Fitting a nanobody to a homing endonuclease domain protein

An arginine on a helix gives this binding site a positive charge right beside a hydrophobic patch and the edge of a strand. The target is a homing endonuclease LAGLIDADG domain-containing protein from Candidatus Acetothermia bacterium, and the binder is a 125-residue nanobody. The structures and binding effects here are plausible, but all are computed rather than measured.

Target sequence: MNGRFSRPGAAAPPDATVIWVETQDEALHFIDGVLMATDGLANVRRKYRVEKGRKLYKLYVSPQGVEDVLALLSRAARYVPIGEIRVEG

Starting nanobody: EVQLQASGGGFVQPGGSLRLSCAASGYSSYFDAVGWFRQAPGKEREFVSAIERDDGSTTYYADSVKGRFTISRDNSKNTVYLQMNSLRAEDTATYYCAPALIGINGIRPLASNYWGQGTQVTVSS

The two are predicted to dock like this:
């Protein structure tokens, strides 16, 4: 159906790594676009958690793709606001 | 998993110097920069200095350390150094090195779980 895009609400793969990214709604669109180019390396969730007034968005990342996603986020931070990145095993 | 290990701390008088080392074990290309951060008891961690890994070796410094601290790297040893001169009491802290994210809103650790053991720097009479 939308094979180039991660579907909203898709169930996480059983062994996915979770990365939380502190960012804003507009920046998330940019990040989502960059990650869509990875063709399944990560799945961005539109849901966020609020911690002390900060929005943290959830990414499901293949375990073997964690370093590539961190590299992409690091590069994206030069163009859009990205705060704390938290990797959960 | 790449570990960055900080070392070289110690006791020094005001006006003195120390050189910290940040050695990487293992190899990874997932970060473009290494940063030094510090935390004094009861205070939040703060950015000190960072250096990019690319050929330009762009360096960054917090205002409080500009002109006194110099960051450098030796790629043959996979090590980043922080030369600290003209040390002051307010430089007293535990110093950590970590992969750095260099963003439009500032410089911070790339991921919150790369804080390894730090090295204590104490500046006192």
């Amino acid at each position: 159906m939308n094979g180039r895009f991660s579907r909203p609400g898709a169930a996480a793969p059983p062994d996915a790594t979770v990365i939380w990214v502190e960012t804003q709604d507009e920046a998330l669109h940019f990040i989502d676009g960059v990650l869509m180019a990875t063709d399944g390396l990560a799945n961005v969730r539109r849901k966020y958690r609020v911690e002390k007034g900060r929005k943290l968005y959830k990414l499901y990342v293949s375990p073997q793709g964690v370093e590539d996603v961190l590299a992409l986020l690091s590069r994206a931070a030069r163009y859009v606001p990205i705060g704390e990145i938290r990797v959960e095993g | 998993e790449v570990q960055l290990q900080a070392s070289g701390g110690g006791f020094v008088q005001p006006g003195g110097s120390l050189r910290l080392s940040c050695a990487a074990s293992g190899y990874s290309s997932y970060f473009d920069a290494v940063g030094w951060f510090r935390q004094a008891p009861g205070k939040e961690r703060e950015f000190v200095s960072a250096i990019e890994r690319d050929d330009g070796s762009t360096t960054y410094y917090a205002d409080s350390v500009k002109g006194r601290f110099t960051i450098s790297r030796d790629n043959s040893k996979n090590t980043v150094y922080l030369q600290m001169n003209s040390l002051r009491a307010e430089d007293t802290a535990t110093y950590y090195c970590a992969p750095a994210l260099i963003g439009i809103n500032g410089i911070r650790p790339l991921a919150s779980n790369y804080w390894g053991q730090g090295t204590q720097v104490t500046v006192s009479s």

Residues are numbered sequentially along each chain, not by an antibody scheme. The target's arginine, Arg78, forms a salt bridge with Glu52 in the nanobody's CDR2 loop, while CDR3 makes most of the starting contacts. Each round makes a mutation in the reference, meaning the best nanobody so far, and only improvements carry forward.

We begin with L101F in CDR3, where leucine rests against the target's Ser74, Ala77 and Ile85, between helix and strand. The model suggests that this leaves affinity where it was. Phenylalanine meets the same residues, so its ring seems to add little.

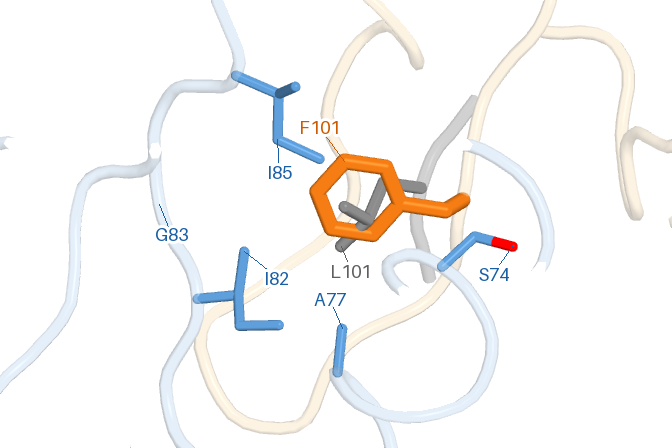
L101F, with the old side chain in gray, the new one in orange, and target residues including Ser74, Ala77 and Ile85 in blue. The close-ups each come from a single predicted structure, whose polar contacts are dashed; only those that persist from model to model count as bonds in the text.

L101M replaces the same leucine with methionine. Predicted engagement of the target intensifies, and this becomes the reference. Methionine keeps the old contacts and adds the target's Ile82, probably because its flexible, unbranched chain can thread farther between helix and strand.

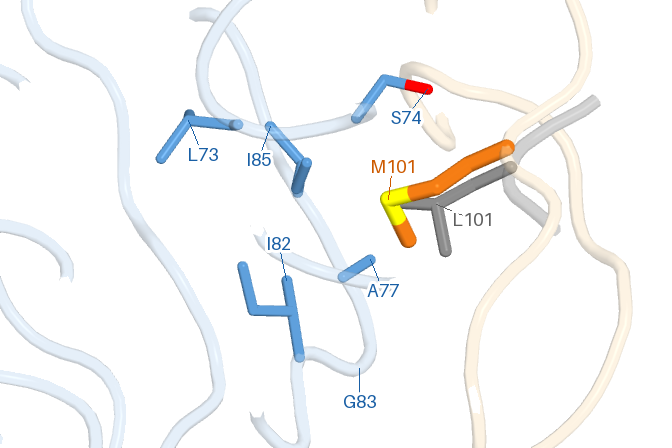
L101M among the target's Ser74, Ala77, Ile82 and Ile85.

R108L removes the charge from a CDR3 residue lying against the target's Gly83. Following this mutation, computed binding is essentially unaltered. Leucine also lies against Gly83, a contact that apparently does not require arginine.

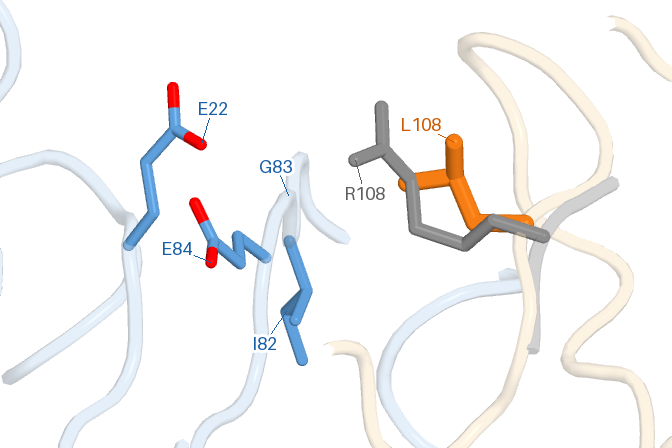
R108L near the target's Glu22, Gly83 and Glu84.

L110Y changes a CDR3 leucine that leans on Leu70 and Ser74 of the target helix. So here's the deal with this variant: it is predicted to bind far worse. The model finds no reliable way to dock it, so there are no contacts to read, though the ring may simply be too bulky.

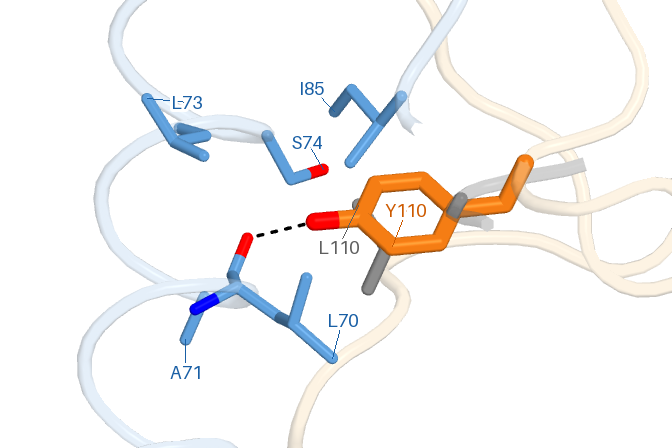
L110Y with the target's Leu70, Ser74 and Ile85.

N105W puts tryptophan in place of a CDR3 asparagine that only grazes the target's Pro81. The model suggests higher affinity than before, and the mutation joins the reference. Tryptophan spreads over the target's Glu22, Thr23, Gln24, Pro81, Ile82 and Gly83. A hydrophobic side chain likely buries surface that the small, polar asparagine leaves open.

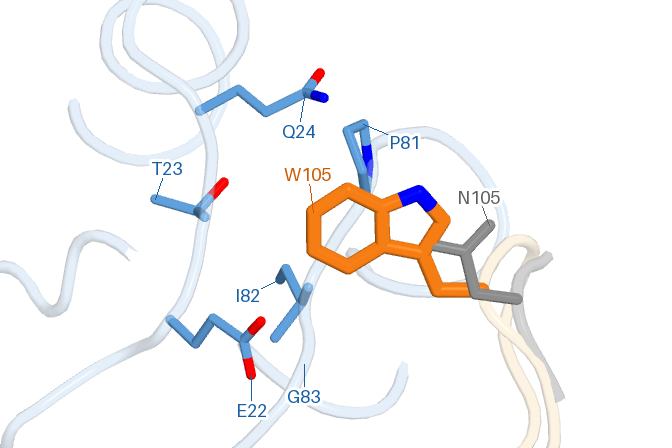
N105W beside target residues Glu22 to Gln24 and Pro81 to Gly83.

Over in CDR1, S28H replaces a serine that just brushes the target's Glu67. Modelled engagement persists unchanged. Histidine makes equally faint contact, which suggests a position on the fringe of the interface.

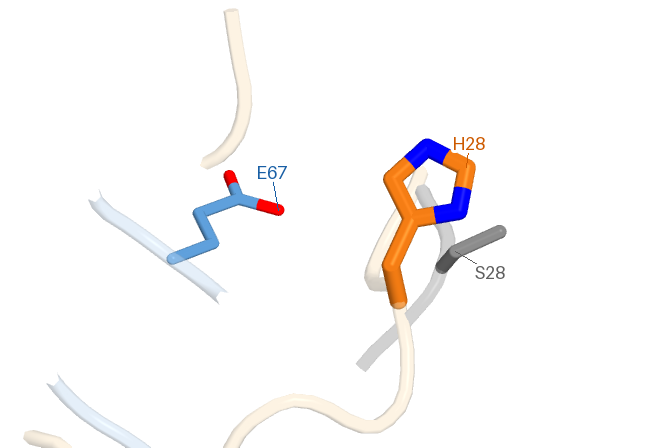
S28H and the target's Glu67.

L110F returns to the leucine on the target's Leu70 and Ser74. Following the swap, predicted binding is sharply reduced. Phenylalanine keeps both contacts. Elsewhere, the binder's Tyr30 reaches target Ala71, and its Asp32 and Arg108 form salt bridges with target Arg78 and Glu22, respectively. These contacts do not explain the loss, but together with L110Y the result suggests that aromatic rings fit poorly here.

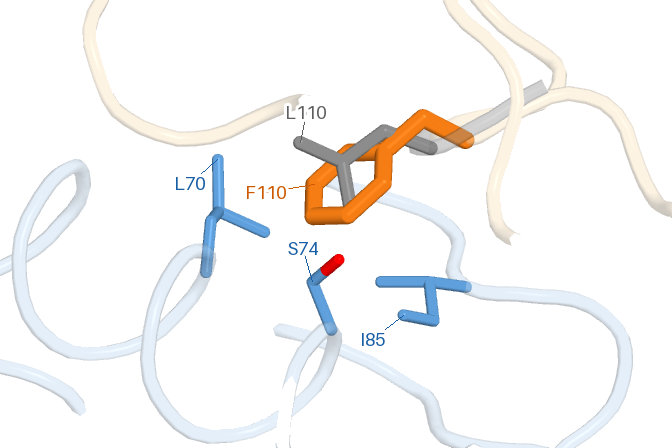
L110F among the target's Leu70, Ser74 and Ile85.

Y30H alters the CDR1 tyrosine that sits against the target's Glu67 and Leu70. Here's the deal: expected binding is about the same. Histidine gives up Leu70 but hydrogen-bonds to the target's Glu67 and Asp68, and both it and the binder's Phe31 nestle against Glu67. The polar gains may merely offset the lost hydrophobic contact.

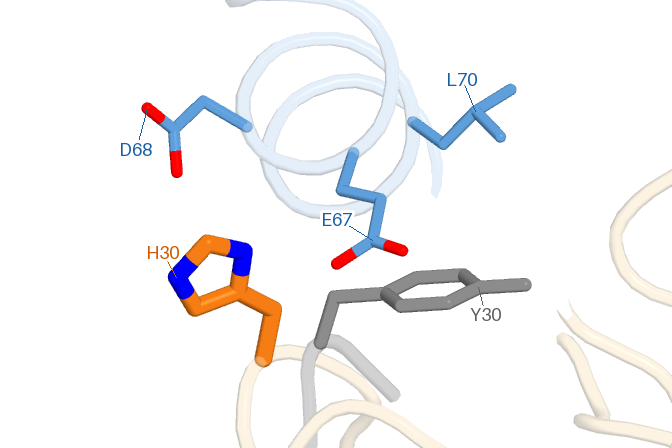
Y30H with the target's Glu67, Asp68 and Leu70.

M101W replaces the methionine touching the target's Ser74, Ala77, Ile82 and Ile85. The model puts affinity far lower than before and settles on no convincing complex. A space that tolerates phenylalanine is probably too tight for tryptophan's double ring.

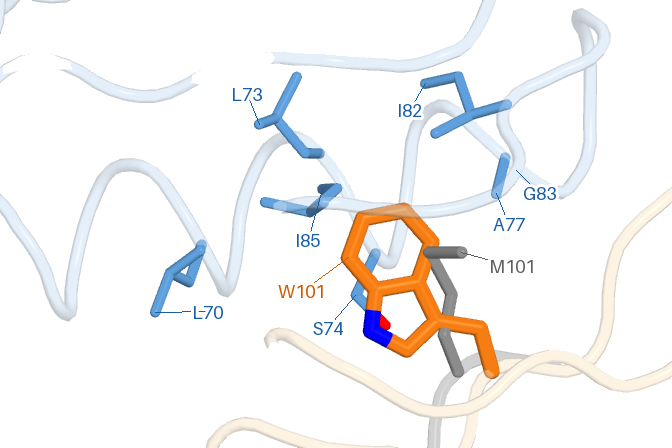
M101W amid the target's Ser74, Ala77, Ile82 and Ile85.

W105I exchanges the tryptophan covering target residues Glu22 to Gln24 and Pro81 to Gly83. Predicted engagement holds steady, so tryptophan stays. Isoleucine touches only Pro81 and Ile82, while the binder's Ile104 picks up target Tyr79. Hydrophobic cover near Pro81 and Ile82 may matter more than tryptophan's full reach.

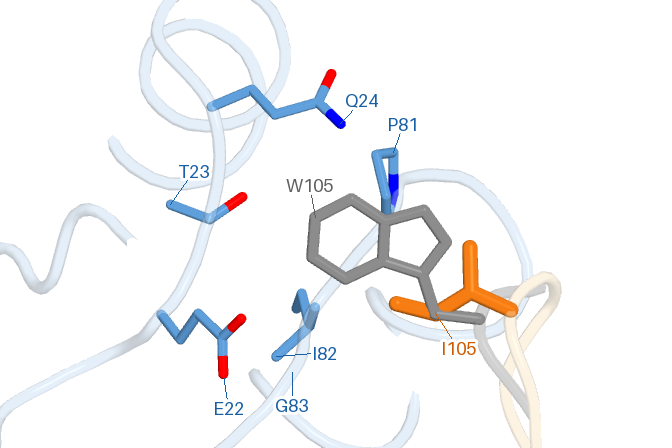
W105I beside the target's Glu22, Gln24, Pro81 and Ile82.

M101I tries isoleucine where methionine meets the target's Ser74, Ala77, Ile82 and Ile85. After this mutation, modelled binding is reduced. Only Ser74 and Ile85 remain in contact, presumably because a shorter chain that branches near the backbone cannot reach as far.

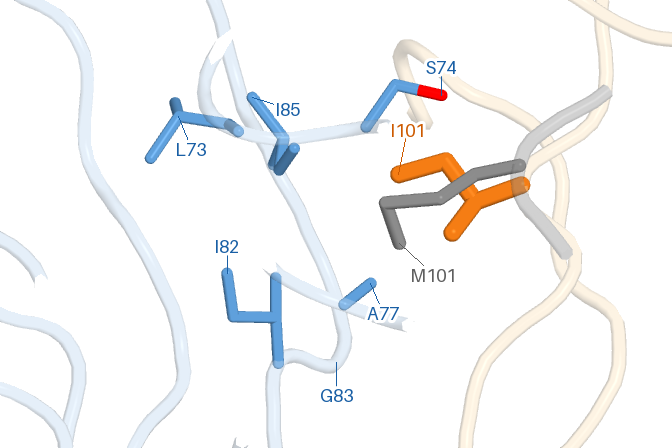
M101I with the target's Ser74, Ala77, Ile82 and Ile85.

S112R changes a CDR3 serine that sits against the target's Glu84, hydrogen-bonding to it and to the backbone of Ile85. The deal with this variant is weaker predicted binding. Arginine loses those interactions and only skims the target's Val87. Its bulk may keep the two backbones from pairing.

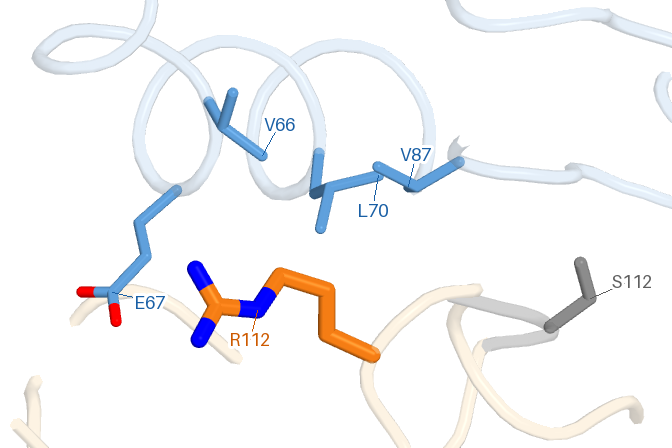
S112R near the target's Glu67, Leu70 and Val87, with the old binder laid onto the new pose.

I102R adds a charge in CDR3, where isoleucine lightly touches the target's Ser74 and Arg78. The model suggests that affinity drops. Arginine's own contacts stay faint. The binder's Asp32 takes over from Glu52 in the salt bridge to Arg78, and its Met101 loses target Ala77. A positive charge beside Arg78 plausibly unsettles the neighbourhood.

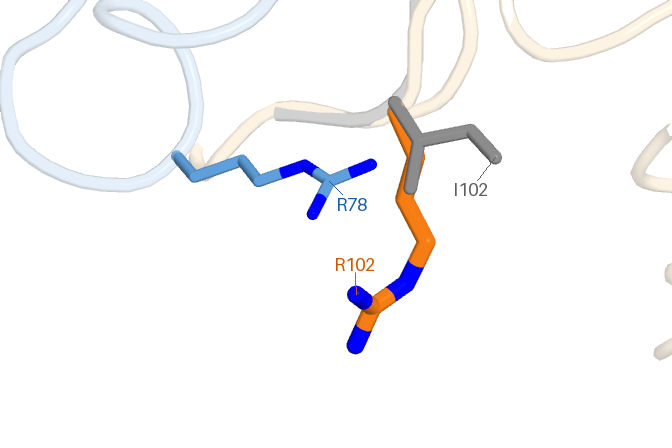
I102R and the target's Arg78.

I104Y replaces a CDR3 isoleucine that lies on the target's Arg78, Val80 and Pro81 and shares a backbone hydrogen bond with Ala77. Computed engagement wanes. Tyrosine keeps all but the Arg78 contact, so a flat ring may suit the end of the helix less well than a compact aliphatic group.

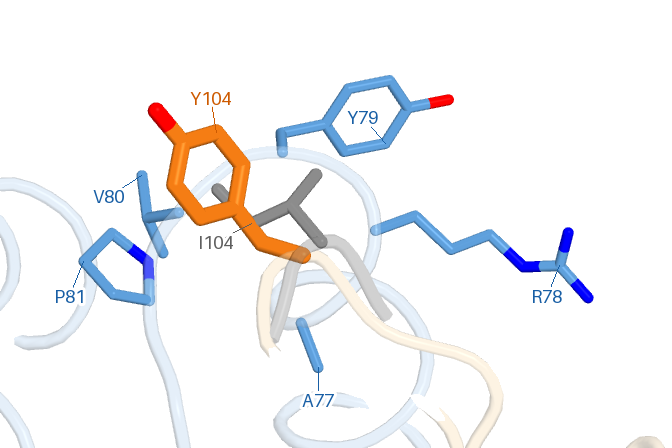
I104Y along target residues Ala77 to Pro81.

R108E reverses the charge of the arginine resting on the target's Gly83. Following the reversal, expected binding is reduced. Glutamate still touches Gly83, so contacts alone give no explanation. Since neutral leucine is tolerated, repulsion from the target's nearby Glu22 and Glu84 is a likely cause.

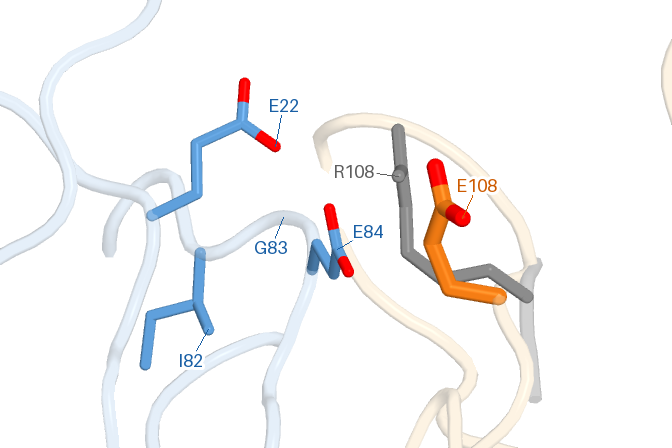
R108E near the target's Glu22, Gly83 and Glu84.

G103V adds a side chain to a CDR3 glycine in marginal contact with the target's Ala77 and Arg78. So here's the deal: the variant is predicted to bind much worse. No trustworthy bound structure emerges. The loop may need glycine's small size or its unusual backbone angles.

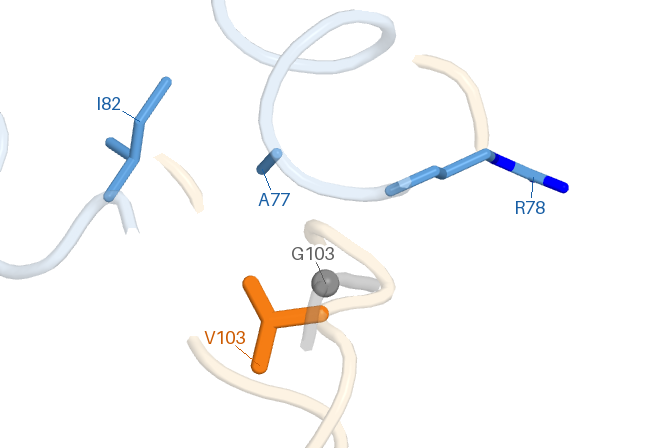
G103V with the target's Ala77, Arg78 and Ile82.

A111V enlarges a CDR3 alanine that scarcely reaches the target's Ile85 and Val87. The model suggests that affinity rises, making this the new reference. Valine settles against the target's Leu70 and Val87, although the binder's Leu110 lets go of Leu70. The extra methyl groups appear to fill a hydrophobic gap between helix and strand.

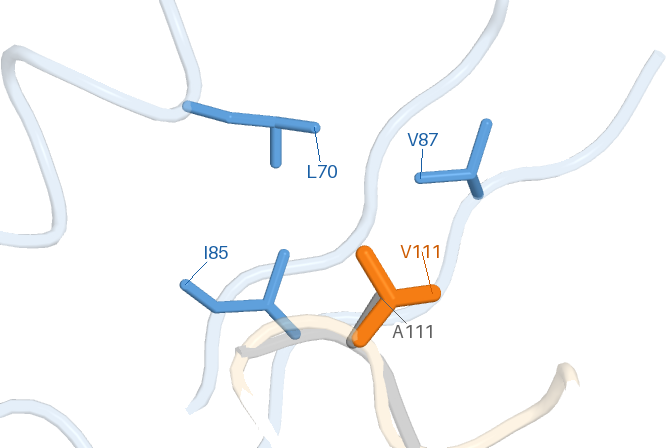
A111V among the target's Leu70, Ile85 and Val87.

S112M swaps the serine that lies against the target's Glu84 and hydrogen-bonds to the backbone of Ile85. Predicted engagement weakens. Methionine keeps the Glu84 contact and the backbone pairing but loses the side-chain hydrogen bond to Ile85. As with S112R, the result suggests that serine's small size and hydroxyl suit this strand edge.

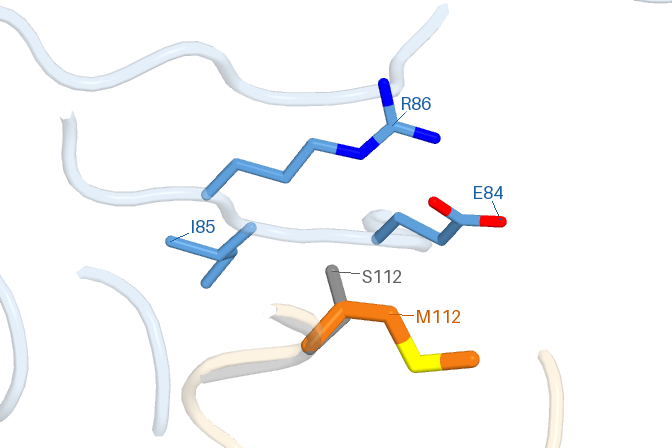
S112M beside the target's Glu84, Ile85 and Arg86.

The best design overall is L101M+N105W+A111V. It is predicted to bind far better than the starting nanobody, with a confidently modelled interface.

Final nanobody: EVQLQASGGGFVQPGGSLRLSCAASGYSSYFDAVGWFRQAPGKEREFVSAIERDDGSTTYYADSVKGRFTISRDNSKNTVYLQMNSLRAEDTATYYCAPAMIGIWGIRPLVSNYWGQGTQVTVSS

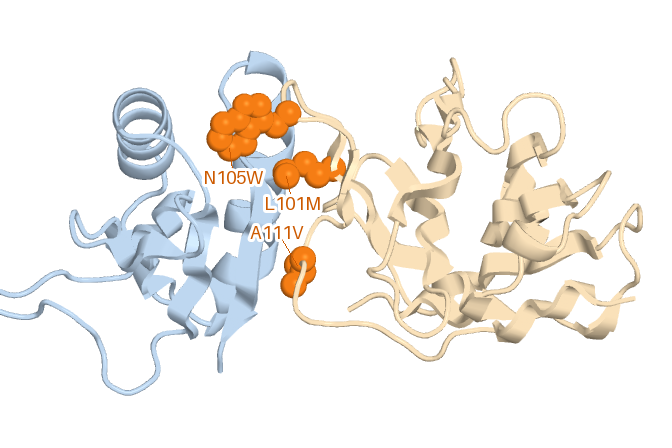
The whole final complex, with the target in pale blue, the binder in pale orange and the L101M+N105W+A111V side chains as orange spheres.

For this target, the predictions favor a CDR3 that lays well-fitted hydrophobic side chains between helix and strand. On the binder, that means flexible Met101 reaching target Ile82, aliphatic Ile104 and Leu110 along the helix, and Val111 spanning target Leu70 and Val87. Binder position 105 is more forgiving of shape, with either tryptophan or isoleucine covering target Pro81 and Ile82.

Polar contacts frame that core. The binder's Ser112 and Asn113 hydrogen-bond to the target strand at Ile85 and Val87, its Ile104 backbone bonds to target Ala77, and its Glu52 pairs with target Arg78. Binder Tyr30 rests on the helix, though neither CDR1 mutation makes much predicted difference.

The predictions argue against aromatic rings at binder positions 104 and 110, tryptophan or isoleucine at 101, added bulk at Gly103 and long side chains at Ser112. They also disfavor placing like charges together, whether arginine at 102 beside the target's Arg78 or glutamate at 108 near its Glu22 and Glu84.